The target is a HAD-IA family hydrolase from a Candidatus Aenigmatarchaeota archaeon, and the sequence used here may be just one domain of the protein.

Target sequence: MKTNDKPVIMLDFGGVYFTHGRSIGMKRIARKFMMPEKTVAGSFSGNYYKKYHEGKAGPAEFWKGVSGKLKISRKQAREMEKIWFSSYVPLREMKQLVRKLRKKYRVVVLSGNIRERVRYLDRKYRVLKEFHGHHFSFDHGFAKPDVRLFKSAARKMRLRPAECIVVDDSKEFLEAVKKTGAKTIMFKNAKQLERALRNYGVHA

The starting design was a 69-residue minibinder: DLIYDFLGGDLKDLDEDEAEDYYVLAKFYLKEVMDRVASGKGSLEELEKARKRYIRAYRALKRAKRRRR

Predicted structure:
């Protein structure tokens, strides 16, 4: 069986195209509000956090959950949101790599995220136009590490898993994706990613 | 993961608003590394990288501000 079709490259946002905004954001919030980092991180987790990422809850329900656990005002919650969202900045070498790759390959986003943060990042960095398409957890109804996020995205693109290269920094998600027959790359940095892509015949 | 060089490559296209966010993160990372070194949990190599990143981000912000004149 021969195929001439180029693979589709599916990239995560946080920890791949952008900095690890959750990890950075939780540390910044903890320092600003003089709270233990684990306490802050614990409030940005659980059922309301998962529902927010799945598009099953909006920001009001999410921030009610966080504010309840941290005993904070609405003003403090807005400050925390600003710190959290601004902790995502593009990795400059990834921006450069995506611009080279998109000239020769279809490059799309595959990301667990929340609608309000994607809107913020796109307004600030005009990031969505850098990609040929995007698949977010809040549009598909599944959050990482649920493999159904990948399966739903591949189906919408009318692709077999074997036609996809999924790039992520989550071992659990990539292990699940690999079982579908998709190619996977554990992201470390842009130079490592470019080398790993060459092993799959992808040349930037 | 905070040791990524998120400022690698060309910074000339950053506007002031973007450059400020890079600067704020670089400054925060420098503070975190300084605290780690002071407590014996960091290295001088980490500190040097954090200082270089901070300086690059500061210079990018200054350049973006000059273009606004």
């Amino acid at each position: 069986m021969k195929t001439n079709d180029k693979p589709v490259i599916m990239l995560d946002f946080g920890g791949v195209y952008f900095t690890h905004g959750r990890s950075i954001g939780m540390k910044r919030i903890a320092r600003k509000f003089m709270m233990p980092e684990k306490t802050v991180a614990g409030s940005f987790s659980g059922n309301y956090y998962k529902k927010y990422h799945e598009g099953k809850a909006g920001p009001a329900e999410f921030w009610k959950g966080v504010s309840g656990k941290l005993k904070i005002s609405r003003k403090q919650a807005r400050e925390m949101e600003k710190i959290w969202f601004s902790s995502y900045v593009p990795l400059r070498e990834m921006k450069q790599l995506v611009r080279k790759l998109r000239k020769k390959y279809r490059v799309v986003v595959l990301s667990g995220n929340i609608r309000e943060r994607v809107r913020y990042l796109d307004r600030k960095y005009r990031v969505l136009k850098e990609f040929h398409g995007h698949h977010f957890s809040f549009d598909h109804g599944f959050a990482k590490p649920d493999v159904r996020l990948f399966k739903s995205a591949a189906r919408k693109m009318r692709l077999r898993p074997a036609e996809c290269i999924v790039v992520d920094d989550s071992k659990e998600f990539l292990e699940a994706v690999k079982k579908t027959g998709a190619k996977t790359i554990m992201f470390k940095n842009a130079k490592q990613l470019e080398r790993a892509l060459r092993n799959y015949g992808v040349h930037a | 993961d905070l040791i990524y060089d998120f400022l690698g490559g060309d910074l000339k296209d950053l506007d002031e608003d973007e450059a400020e966010d890079y600067y704020v993160l670089a400054k925060f990372y420098l503070k975190e590394v300084m605290d780690r070194v002071a407590s014996g949990k960091g290295s001088l190599e980490e500190l040097e990288k954090a200082r270089k990143r901070y300086i690059r981000a500061y210079r990018a912000l200054k350049r973006a501000k000059r273009r606004r004149r």

The site on the target comprised helical residues S23, I24, K27, R28, R31, S86, S87, R92, K95, K124 and Y125, together with loop residues T19, H20, V89, P90 and L91. The binder faced it with its first two helices and the loop between them. All structures were modeled, and the effects on binding are estimates that no experiment has tested. Each mutant carried one swap in the binder and was compared with the reference, the best design up to that point, beginning with the starting design.

The first mutant, F6D in helix 1, was predicted to destabilize the complex severely. The phenylalanine had rested against target T19 and V89 and formed a backbone hydrogen bond with target R92. Aspartate only grazed target L91, and the pose shifted. A short, charged side chain probably could not replace a ring on this largely uncharged patch.

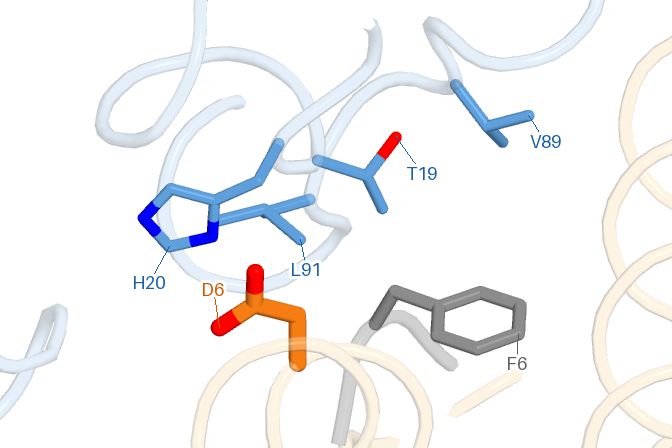
F6D beside target T19, H20, V89 and L91, with the old side chain gray, the new one orange and target residues blue. Here and below, any dashes link polar atoms that lie close in one sampled model; the description keeps to bonds found in a majority of the models.

With L25A in helix 2, predicted affinity decreased sharply. Leucine had nestled against target R28, S87 and V89, whereas the mutant could not be placed with confidence. Alanine's lone methyl group presumably left too much of that space unfilled.

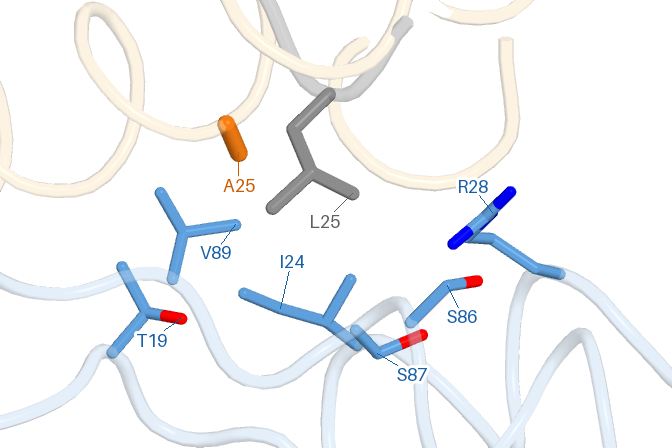
L25A with target T19, I24, R28, S86, S87 and V89.

E18V, also in helix 2, left predicted affinity essentially unchanged. Valine lay against target Y125 just as glutamate had, suggesting that this contact needed no charge. Binder D13 lost its salt bridges to target R92 and K95, at no apparent net cost.

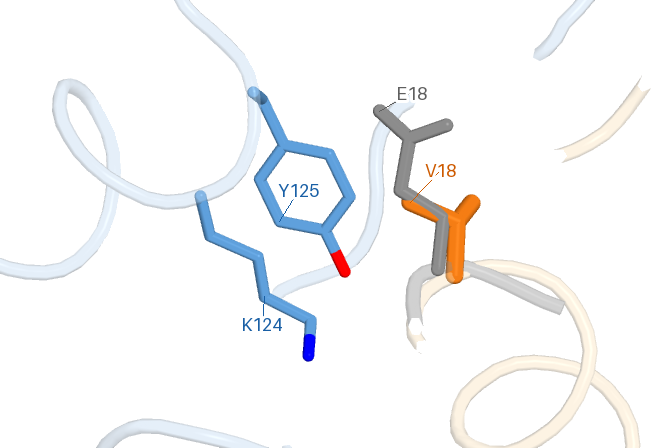
E18V near target K124 and Y125.

Y22P in helix 2 brought a large predicted loss. Tyrosine had covered target V89, P90 and R92 and hydrogen bonded to the P90 backbone, and without it no reliable pose emerged. Proline both removes the ring and tends to disrupt a helix, so either effect could have been responsible.

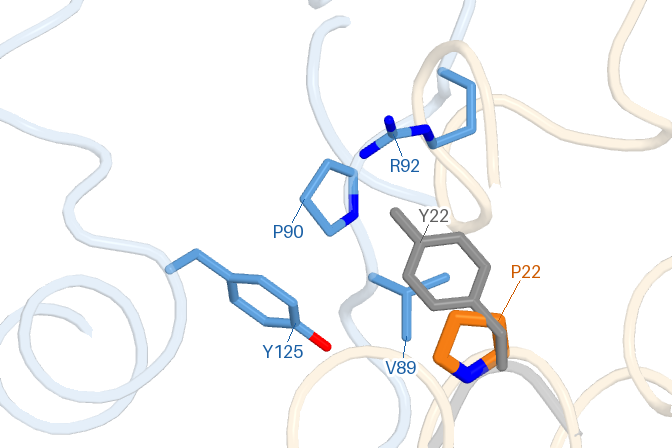
Y22P laid onto the earlier design's pose, with target V89, P90, R92 and Y125.

Farther along helix 2, E32F made little difference to predicted affinity. A salt bridge with target R31 gave way to contact between the new ring and target K27. The two interactions may have been of similar value, or both minor.

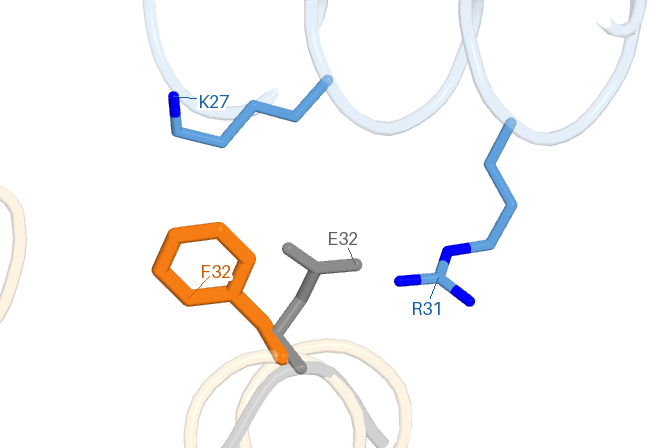
E32F beside target K27 and R31.

F6L was expected to reduce affinity. Leucine still touched target T19, but lacked phenylalanine's contact with target V89 and its backbone hydrogen bond to target R92. Being hydrophobic was apparently not enough here, and the breadth of the ring seemed to matter.

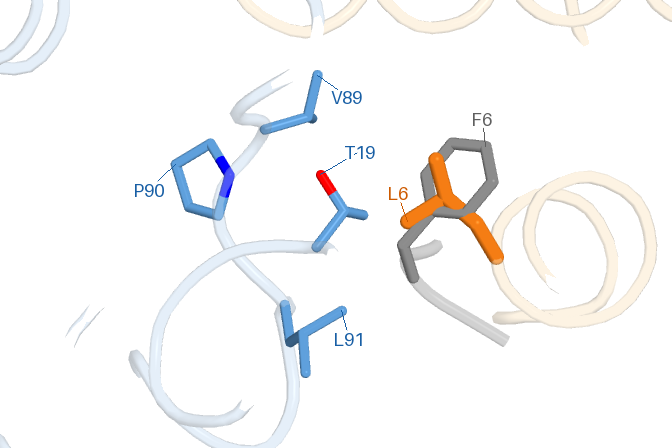
F6L with target T19, V89, P90 and L91.

For F28Y in helix 2, predicted affinity decreased. Phenylalanine had spanned target K27, R28 and R31, while tyrosine retained only R28. Lysine and arginine have long hydrocarbon stems that can cradle a ring, and the added hydroxyl may have disturbed that fit.

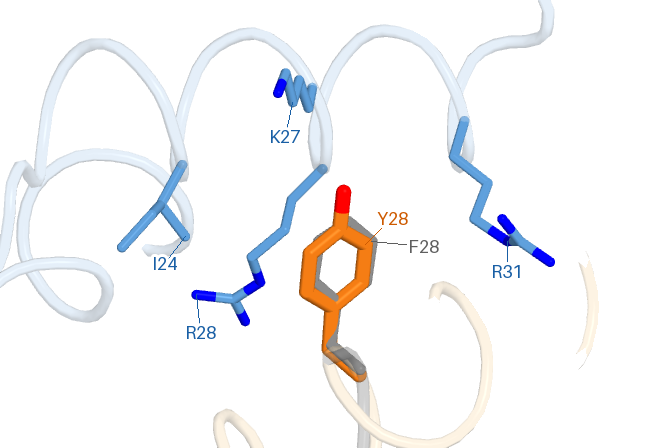
F28Y among target I24, K27, R28 and R31.

D17A in helix 2 was predicted to stabilize the complex. Aspartate had made a salt bridge and a backbone hydrogen bond with target K124, whereas alanine simply rested against it. The pose shifted, bringing binder I3 onto target S23, I24 and K27, while binder F6 left target V89. Exposed salt bridges often contribute little, so the new seating and alanine's preference for helices may have outweighed that loss. This mutant became the reference.

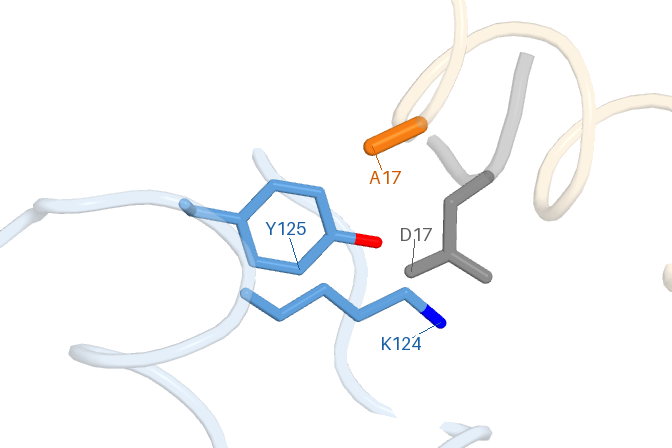
D17A near target K124 and Y125.

On that background, E32K was expected to reduce affinity greatly. Glutamate now only brushed target K27 and R31, and lysine made no lasting contact. Binder D10 also lost a salt bridge to target R92. Since uncharged phenylalanine had been tolerated earlier, repulsion from the target's positive side chains was a plausible cause.

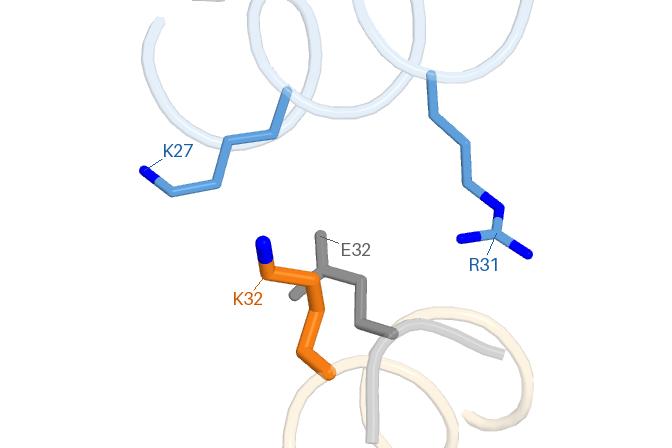
E32K beside target K27 and R31.

F6L, repeated in the new reference, gave a large predicted loss. The ring now lay against target T19 and L91, and leucine again kept only T19. Binder I3 also slipped away from target S23 and K27, suggesting that the ring helped to seat helix 1.

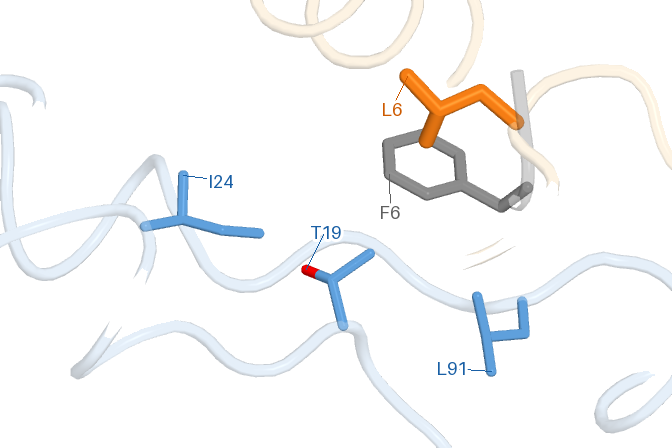
F6L with target T19, I24 and L91.

F6Y was predicted to destabilize the complex. Tyrosine kept target T19 and L91, added target H20 and I24, and hydrogen bonded to H20. However, binder I3 lost target S23 and K27, and binder Y22 lost a hydrogen bond to the target R92 backbone. Accommodating the hydroxyl may have cost more elsewhere than it earned locally.

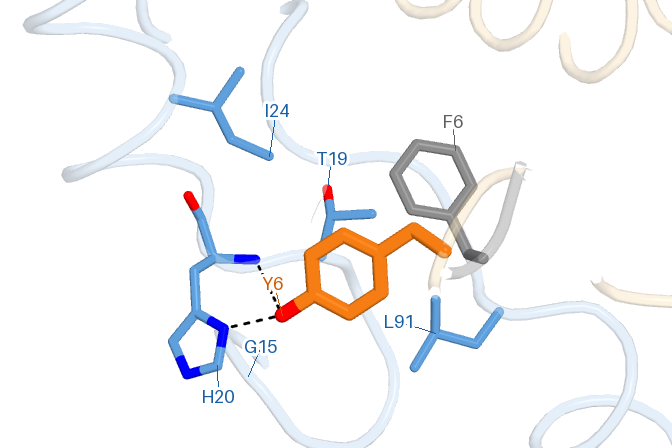
F6Y among target G15, T19, H20, I24 and L91.

With I3D in helix 1, predicted affinity decreased steeply. Isoleucine had leaned on target S23, I24 and K27. Aspartate instead formed a salt bridge with target K32, in a different pose. The hydrophobic contact probably helped hold the binder in place, and an ion pair was a poor substitute.

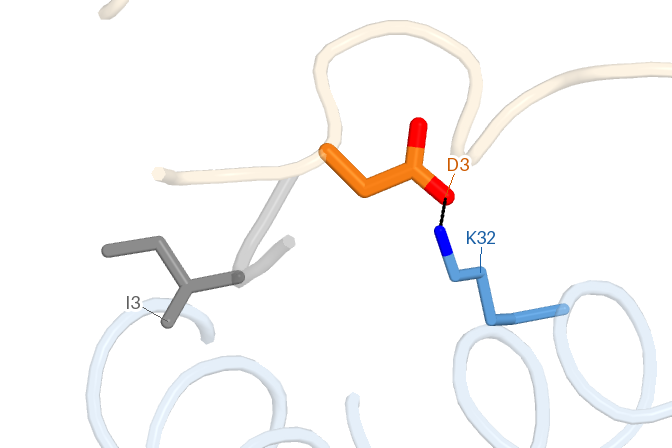
I3D near target K32, with the old binder laid onto the new pose.

G8A in helix 1 produced a predicted gain. Neither residue touched the target steadily, and binder I3 even lost target S23, so the contacts did not explain the result. Alanine may have steadied the helix by replacing a flexible glycine. The reference now carried G8A and D17A.

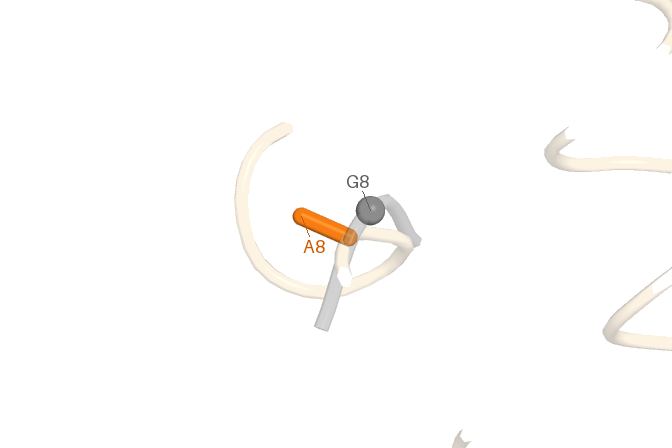
G8A, with no target residue close enough to be drawn.

D21G in helix 2 was expected to enhance affinity. Aspartate had touched target V89, formed a salt bridge with target K124 and hydrogen bonded to target Y125, while glycine scarcely reached V89 and Y125. Binder L25, however, gained contacts with target I24, S87 and V89. Removing the side chain perhaps let the helix settle closer, and this swap joined the other two in the reference.

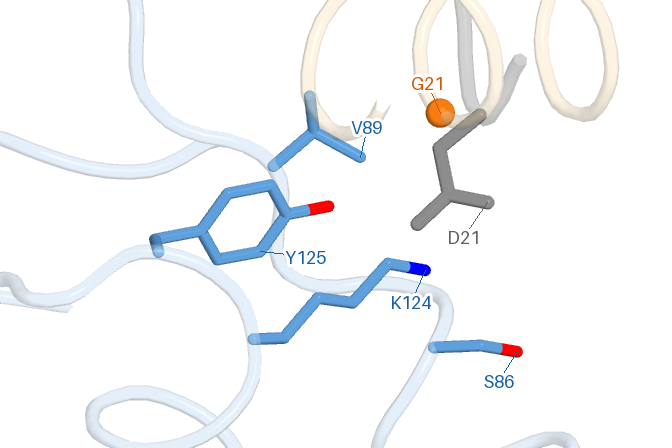
D21G with target S86, V89, K124 and Y125.

In the binder's loop, D13N had no appreciable effect on predicted affinity. Aspartate by then only skimmed target R92, and asparagine made no steady contact, so the charge appeared dispensable.

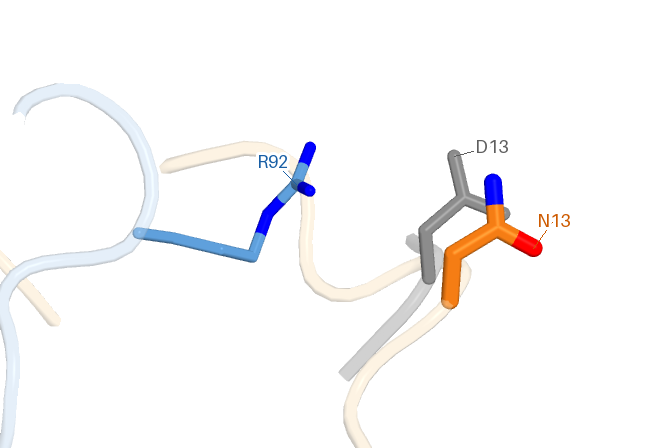
D13N near target R92.

Predicted affinity held about level with D35Q in helix 2. A salt bridge with target R31 became a hydrogen bond to the same residue, suggesting that a neutral polar partner sufficed.

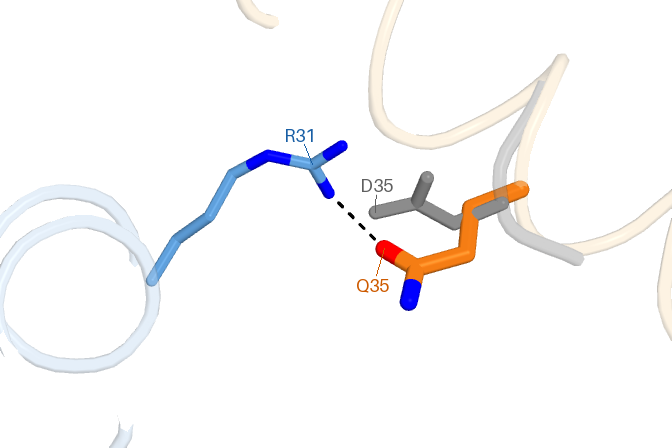
D35Q beside target R31.

L11D, in the loop, led to a large predicted loss. Leucine had made only glancing contact with target R92, aspartate made none that lasted, and binder I3 lost target K27. These small changes hardly accounted for the outcome. Leucine may have supported the shape of the loop itself.

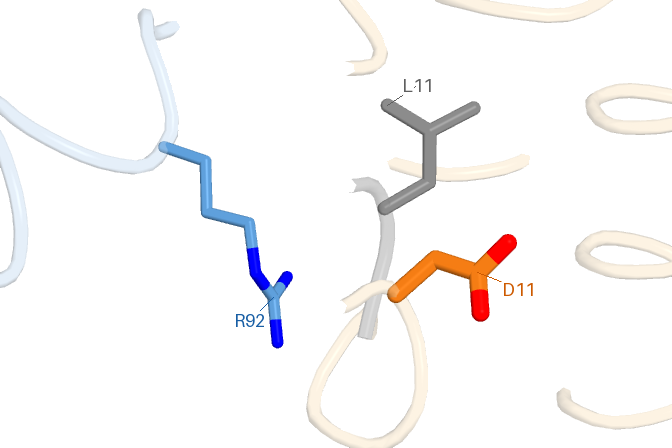
L11D near target R92.

The best design overall combined G8A, D17A and D21G. It had a confidently modeled interface and showed a large predicted gain over the starting design.

Final sequence: DLIYDFLAGDLKDLDEAEAEGYYVLAKFYLKEVMDRVASGKGSLEELEKARKRYIRAYRALKRAKRRRR

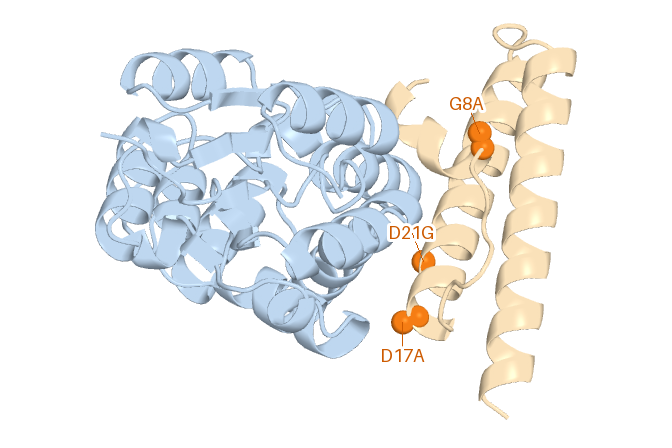
The final complex, with the target pale blue, the binder pale orange and the side chains that differ from the start as orange spheres.

For this target, the predictions favored a hydrophobic framework despite the many positive charges at the site. In the final design, binder I3 lay against target H20, I24 and K27, binder F6 against target T19 and L91, and binder L25 against target I24, R28, S87 and V89. Binder F28 covered target K27, R28 and R31, while binder Y22 touched target V89 and hydrogen bonded to the backbone of target P90 and R92. Phenylalanine was preferred to tyrosine at both binder positions 6 and 28.

Small residues were favored at binder positions 17 and 21, near target K124 and Y125, as was alanine at position 8. Binder D10, E18 and D35 formed salt bridges with target R92, K95 and R31 respectively, although uncharged residues were tolerated at binder positions 13, 18, 32 and 35. The predictions argued against aspartate at binder positions 3, 6 and 11, smaller side chains at 6 and 25, proline at 22, and a positive charge at 32.